Scientist: The target is a DUF7508 domain-containing protein from Mycobacteriales.

Target sequence: MSIFMTKPWLKSSADELRSVPVSTGVYEIADADGTVIDIGFAGALEPFGLRSKLVTLADEYAIDGMQFRYEEHVQYQSRYTELVLAHRSRHGVLPAKVAERGEVFRGRLSIDG

Starting nanobody: QVQLQESGGGLVQPGGSLRLSCAASGFTFSKYVMYWVRQAPEKGLEWVSTITRRKGYTYYADSVKGRFTVSRDNAKNTLYLQMNSLKPEDAAQYYCAKYVIGYGGYSSVYRGQGTQVTVSS

Modelled complex:
Amino acid sequence: MSIFMTKPWLKSSADELRSVPVSTGVYEIADADGTVIDIGFAGALEPFGLRSKLVTLADEYAIDGMQFRYEEHVQYQSRYTELVLAHRSRHGVLPAKVAERGEVFRGRLSIDG
Amino acid sequence: QVQLQESGGGLVQPGGSLRLSCAASGFTFSKYVMYWVRQAPEKGLEWVSTITRRKGYTYYADSVKGRFTVSRDNAKNTLYLQMNSLKPEDAAQYYCAKYVIGYGGYSSVYRGQGTQVTVSS
Repeated sequence: MSIFMTKPWLKSSADELRSVPVSTGVYEIADADGTVIDIGFAGALEPFGLRSKLVTLADEYAIDGMQFRYEEHVQYQSRYTELVLAHRSRHGVLPAKVAERGEVFRGRLSIDG
Repeated sequence: QVQLQESGGGLVQPGGSLRLSCAASGFTFSKYVMYWVRQAPEKGLEWVSTITRRKGYTYYADSVKGRFTVSRDNAKNTLYLQMNSLKPEDAAQYYCAKYVIGYGGYSSVYRGQGTQVTVSS
């Protein structure tokens, strides 16, 4: 059972960004090499959901070959935390943009016994 | 402090045109993605258009595509919305908006008082 996002990566072209739904959800952003640099969410207070968030981030980050993917999700805060923790568990570090924001994520150590 | 002042609204017949302006101050206008949104009575905010800072790409709601054109003049710190072929459904208070993306998915939205567009036969 995978807790990672399995959606296909999309180019950050204007056409692809125009297809992003106006809904709540979570997203991942990667550079051209496929390295995940950001994980985040578009919640109920986001003016136009995932679309406005991703359009704005693509413009602000200005990374050549930037890729993105998303999940529409009503429980976006819970899903966001899950994705961040899963990423850290797999890679040992937070995505760069997540780390820059200074949020603390604590995993739980489970020991069978 | 961020200030946005919309103008150019008014009364127009169906099929008519209006050009809205938004004068911006208190921030470096050219560094931000800008939005037009609208609100009709007893309805929530509706996204109308977005224009990016980089390359000036434009995005439109399906309901206005082909009829509205967003543009910006960074030297004048001004955002525009050219509205053609206006329909009664377009009647609303129109706002320009800037928002600041926060950590995760949290954002702050700044908008002005708006300008009223009324479309009547």

Colleague: All structures and outcomes here are model predictions, untested by experiment.

Scientist: The first candidate changes binder Val33 to His, in CDR1, where valine rests against target Thr56 and Asp59. What is the predicted effect on binding?

Colleague: Improvement. Histidine keeps those contacts and hydrogen-bonds to target Glu60, so its longer, polar side chain probably suits this acidic stretch of helix. This becomes the current lead.

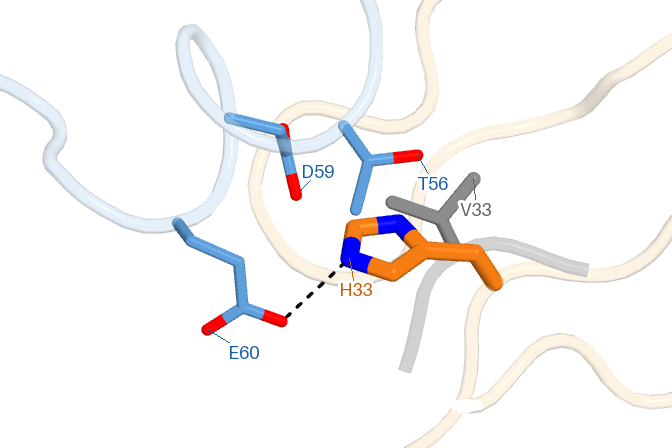
Val33 to His beside target Thr56, Asp59 and Glu60, with the old side chain gray, the new orange and target residues blue. The close-ups each come from a single predicted structure, whose polar contacts are dashed; the text follows the consensus of the predictions, so the two can differ.

Scientist: In CDR2, binder Arg54 touches target Asp59 and bonds to it through its backbone. How does Arg54 to Lys affect the bound state?

Colleague: Its modelled stability is about the same, so the current lead stays. Lysine keeps those contacts and adds a hydrogen bond to the target's Glu60 backbone, without evident benefit.

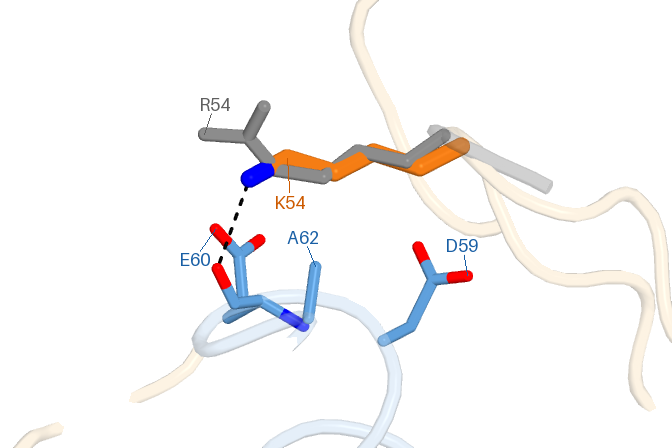
Arg54 to Lys near target Asp59, Glu60 and Ala62.

Scientist: At that same contact, is the binder improved by Arg54 to Gly?

Colleague: It appears not; predicted binding is far worse. No reliable bound arrangement emerges. Glycine may leave the loop too flexible to hold target Asp59.

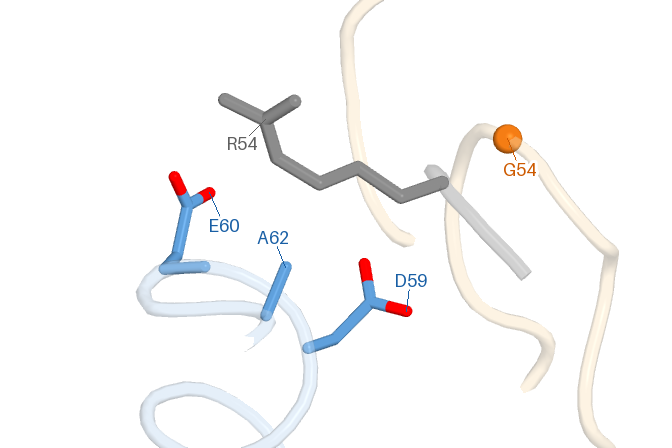
Arg54 to Gly, laid onto the earlier pose, near target Asp59, Glu60 and Ala62.

Scientist: Binder His33 to Lys replaces the ring touching target Thr56, Asp59 and Glu60. True or false: this candidate and the current lead bind about equally?

Colleague: False; it is predicted to bind far worse, and cannot be placed with confidence. Positive charge alone seems insufficient here, and histidine's compact shape may matter.

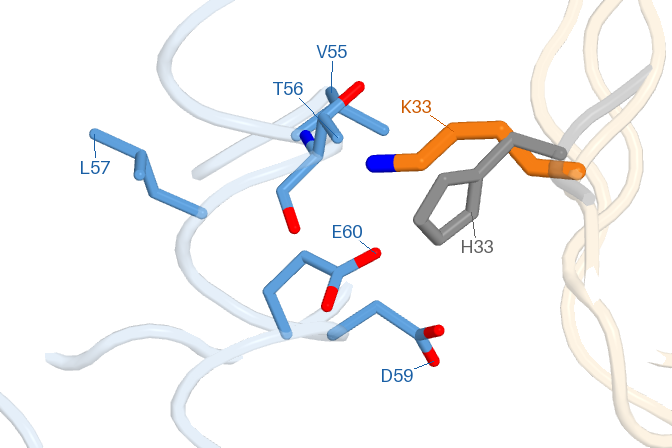
His33 to Lys, laid onto the earlier pose, near target Thr56, Asp59 and Glu60.

Scientist: Binder Tyr35 lies against target Phe48 and Ser52, while binder Gly104, in CDR3, only grazes target Tyr27, Phe41, Lys53 and Arg101. Should Tyr35 to Leu with Gly104 to Pro be avoided?

Colleague: No, the pair boosts predicted binding, and both join the current lead. Leucine retains target Phe48. Proline nestles against target Phe41, Tyr80 and Arg101, and its backbone hydrogen-bonds to Tyr27 and the Phe41 backbone. It may fix the loop in a useful shape, though neither edit can be credited alone.

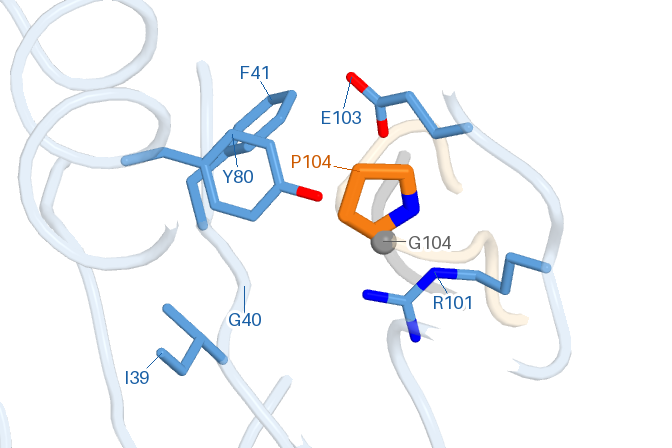
Gly104 to Pro near target Phe41, Tyr80 and Arg101.

Scientist: Binder Lys55 bonds to target Asp59 through its backbone. With Lys55 to Arg, is binding tightened or loosened?

Colleague: Seemingly neither, in the model, so lysine stays. Arginine adds a salt bridge to target Asp59 and a hydrogen bond to the Ala58 backbone. The contacts don't explain the lack of gain.

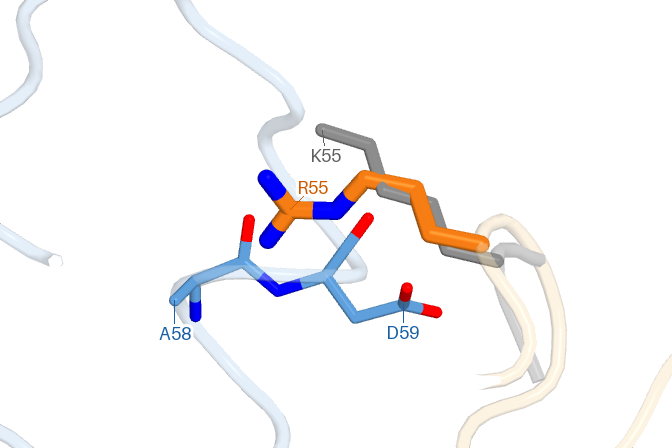
Lys55 to Arg near target Ala58 and Asp59.

Scientist: Binder Ile101 sits against target Lys53, Thr56, Leu57 and Glu60; binder Tyr106 touches target Phe41 and hydrogen-bonds to Gln77. Briefly, what follows from Ile101 to Tyr with Tyr106 to His?

Colleague: A steep predicted decline. The new tyrosine only skims the helix, and the histidine shifts to target Leu45. Both positions seem to lose their fit, so the blame cannot be apportioned.

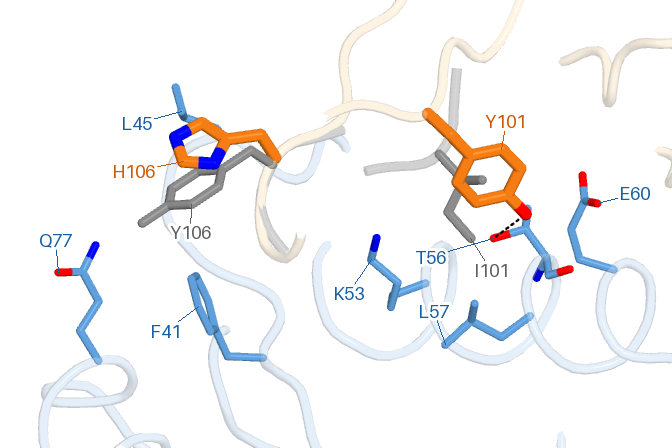
Ile101 to Tyr and Tyr106 to His near target Phe41, Leu45, Lys53, Leu57 and Gln77.

Scientist: Binder Tyr103 leans on target Leu57, Tyr61 and Arg101. What does Tyr103 to Pro do to the bound state?

Colleague: It is predicted to be destabilised. Proline merely brushes target Lys53, and binder Pro104 loses its bond to target Tyr27. Lost aromatic packing and a distorted loop are plausible causes.

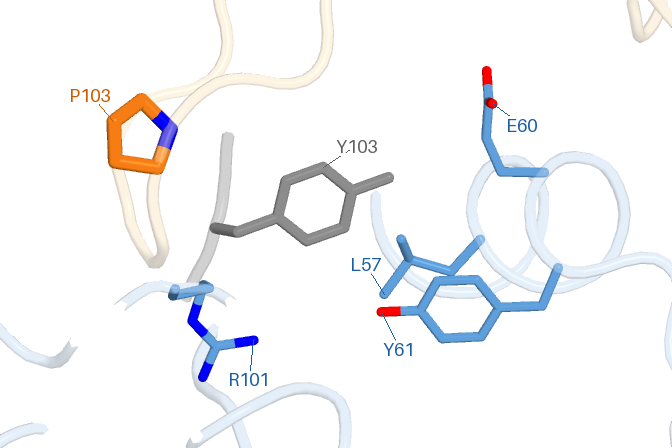
Tyr103 to Pro near target Leu57, Tyr61 and Arg101.

Scientist: Is the binder improved by combining Tyr103 to Pro with His33 to Val, at the position bonded to target Glu60?

Colleague: It appears not; computed binding worsens greatly, with no dependable pose. The drop exceeds that from the proline alone, which again suggests histidine contributes.

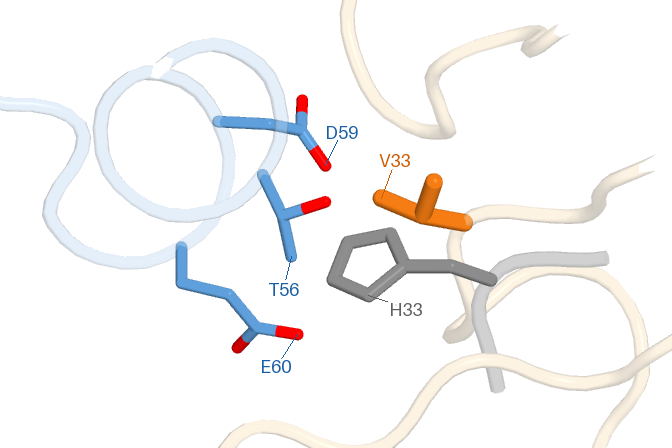
His33 to Val near target Thr56, Asp59 and Glu60.

Scientist: Take binder His33 to Ser alone, facing target Thr56, Asp59 and Glu60. I claim it binds about as well as the current lead. True or false?

Colleague: False; it is expected to bind worse. Serine scarcely reaches target Thr56 and loses both acidic residues. It can hydrogen-bond, but is probably too short.

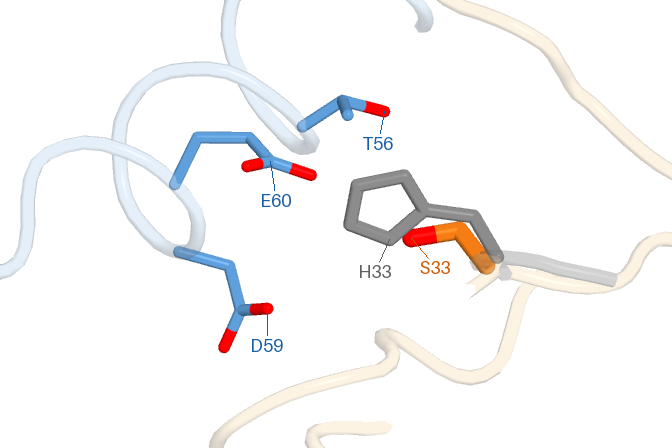
His33 to Ser near target Thr56, Asp59 and Glu60.

Scientist: In the current lead, Arg54 touches both target Asp59 and Glu60. Should Arg54 to Lys be avoided here?

Colleague: Not necessarily; it is predicted to be neutral, and arginine stays. Lysine again bonds to the target's Glu60 backbone. Either long, basic side chain seems to serve.

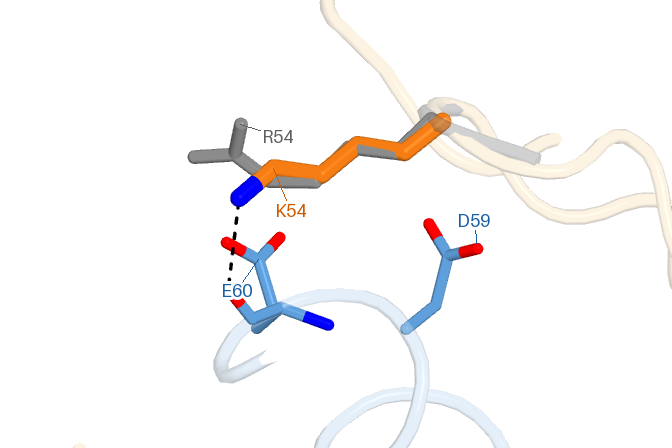
Arg54 to Lys near target Asp59 and Glu60.

Scientist: Binder Gly105 lightly touches target Phe41, Gly43, Glu46 and Lys53. Does Gly105 to Trp tighten or loosen binding?

Colleague: It loosens it, by the look of the prediction. Tryptophan makes only glancing contact with target Leu45 and Glu46, while neighbouring binder residues lose target Tyr61 and the bond to Tyr27. Its bulk probably displaces the loop.

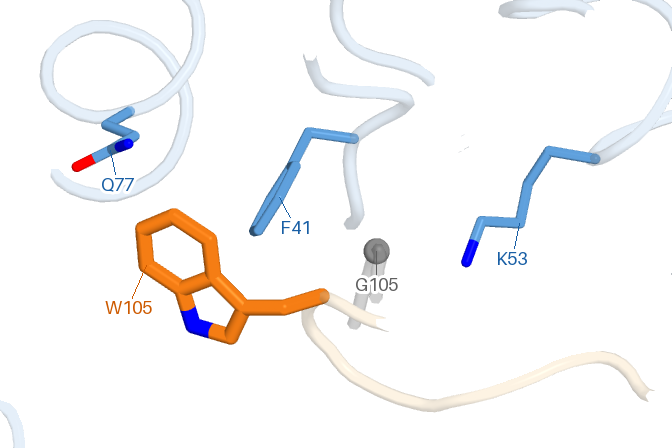
Gly105 to Trp near target Phe41, Lys53 and Gln77.

Scientist: Binder Tyr59, in CDR2, rests on target Arg18 and Val55. What is predicted for Tyr59 to Ile?

Colleague: Improvement. Isoleucine keeps target Val55 and trades Arg18 for Phe48, Arg51 and Ser52, while the binder's framework Trp47 gains a hydrogen bond to the target's Pro47 backbone. The smaller, branched side chain may let the surfaces settle closer. This becomes the current lead.

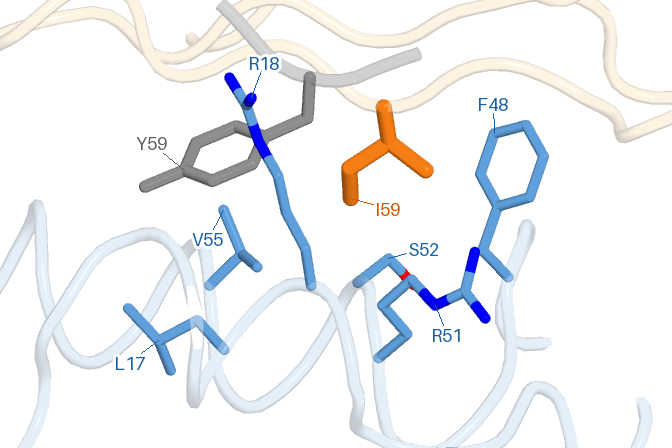
Tyr59 to Ile near target Arg18, Phe48, Arg51, Ser52 and Val55.

Scientist: Binder Arg54 now touches and hydrogen-bonds to target Asp59. How does Arg54 to Lys affect this bound state?

Colleague: It is essentially unaltered in the model, so arginine remains. Lysine swaps a bond to the target's Asp59 backbone for one to Glu60's, apparently an even trade.

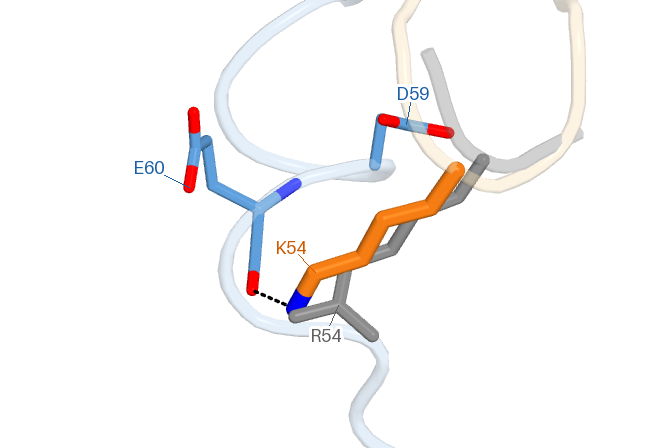
Arg54 to Lys beside target Asp59 and Glu60.

Scientist: Is the binder improved by Arg54 to Lys together with Lys55 to Arg, where both backbones bond to target Asp59?

Colleague: It appears not; predicted binding hardly changes, and neither edit is kept. Both backbone bonds persist, and they may matter more than which basic residue supplies them.

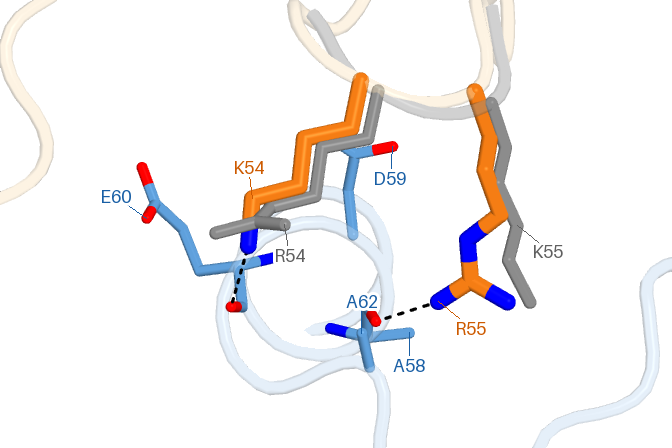
Arg54 to Lys and Lys55 to Arg near target Ala58, Asp59 and Glu60.

Scientist: Binder Thr52 touches target Thr56 and hydrogen-bonds to Asp59; the backbone of binder Gly105 now bonds to target Lys53. True or false: Thr52 to Asn with Gly105 to Trp matches the current lead?

Colleague: False; predicted binding is far worse, with no trustworthy placement. Tryptophan is already unfavourable in an earlier candidate, so asparagine's own effect is unclear.

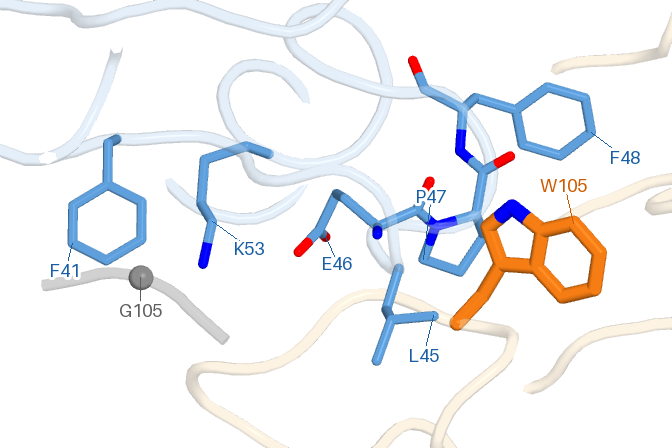
Gly105 to Trp, laid onto the earlier pose, near target Phe41, Glu46 and Lys53.

Scientist: Binder Tyr57 lies against target Val55 and Asp59. With Tyr57 to Trp, is binding tightened or loosened?

Colleague: Seemingly neither, as computed, so tyrosine stays. Tryptophan keeps target Val55 and exchanges Asp59 for Leu17 and Ala58. Binder Lys65 also comes near the like-charged target Arg51, perhaps offsetting any gain.

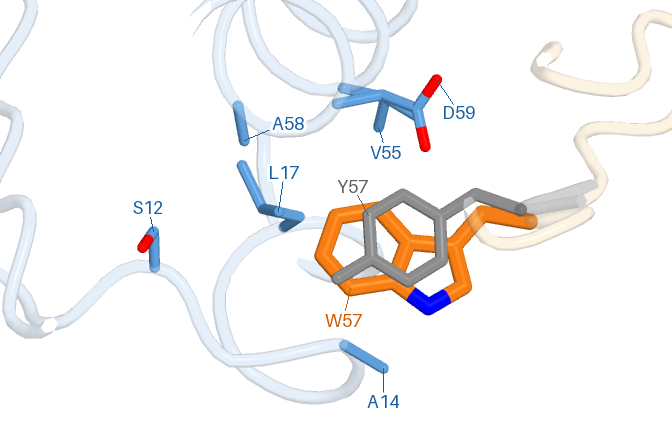
Tyr57 to Trp near target Leu17, Val55, Ala58 and Asp59.

Scientist: Which design comes out best overall?

Colleague: The one carrying Val33 to His, Tyr35 to Leu, Tyr59 to Ile and Gly104 to Pro. Its interface is confidently modelled, and it is predicted to bind far better than the start.

Final sequence: QVQLQESGGGLVQPGGSLRLSCAASGFTFSKYHMLWVRQAPEKGLEWVSTITRRKGYTIYADSVKGRFTVSRDNAKNTLYLQMNSLKPEDAAQYYCAKYVIGYPGYSSVYRGQGTQVTVSS

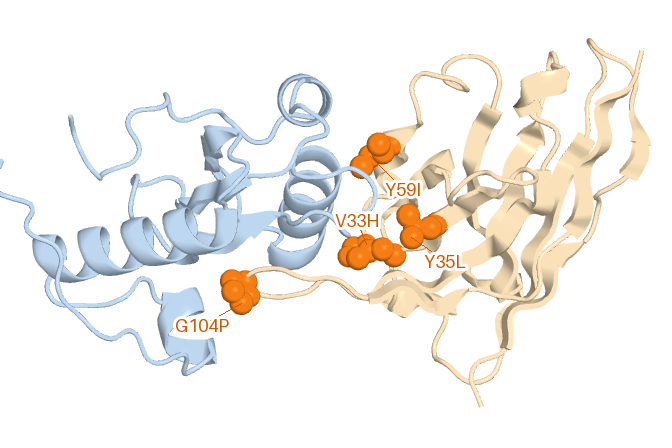
The whole final complex, target pale blue and binder pale orange, with side chains that differ from the start as orange spheres.

Scientist: What does this target want from a binder?

Colleague: Around target Asp59 and Glu60, the predictions favor hydrogen-bond donors: binder His33, Thr52 and the backbone of positions 53 to 55, with Arg53 supplying a salt bridge. Either arginine or lysine serves at 54 and 55, and either tyrosine or tryptophan at 57. Around target Pro47, Phe48 and Val55, they favor hydrophobic packing from binder Ile59, alongside Leu35 and Trp47.

In the binder's CDR3, they favor branched Ile101, aromatic Tyr103 and Tyr106, and Pro104 followed by Gly105, with Tyr99 and Ser107 hydrogen-bonding to target Glu46. They argue against valine, serine or lysine at binder position 33, glycine at 54, proline at 103, tryptophan at 105, and Tyr101 paired with His106.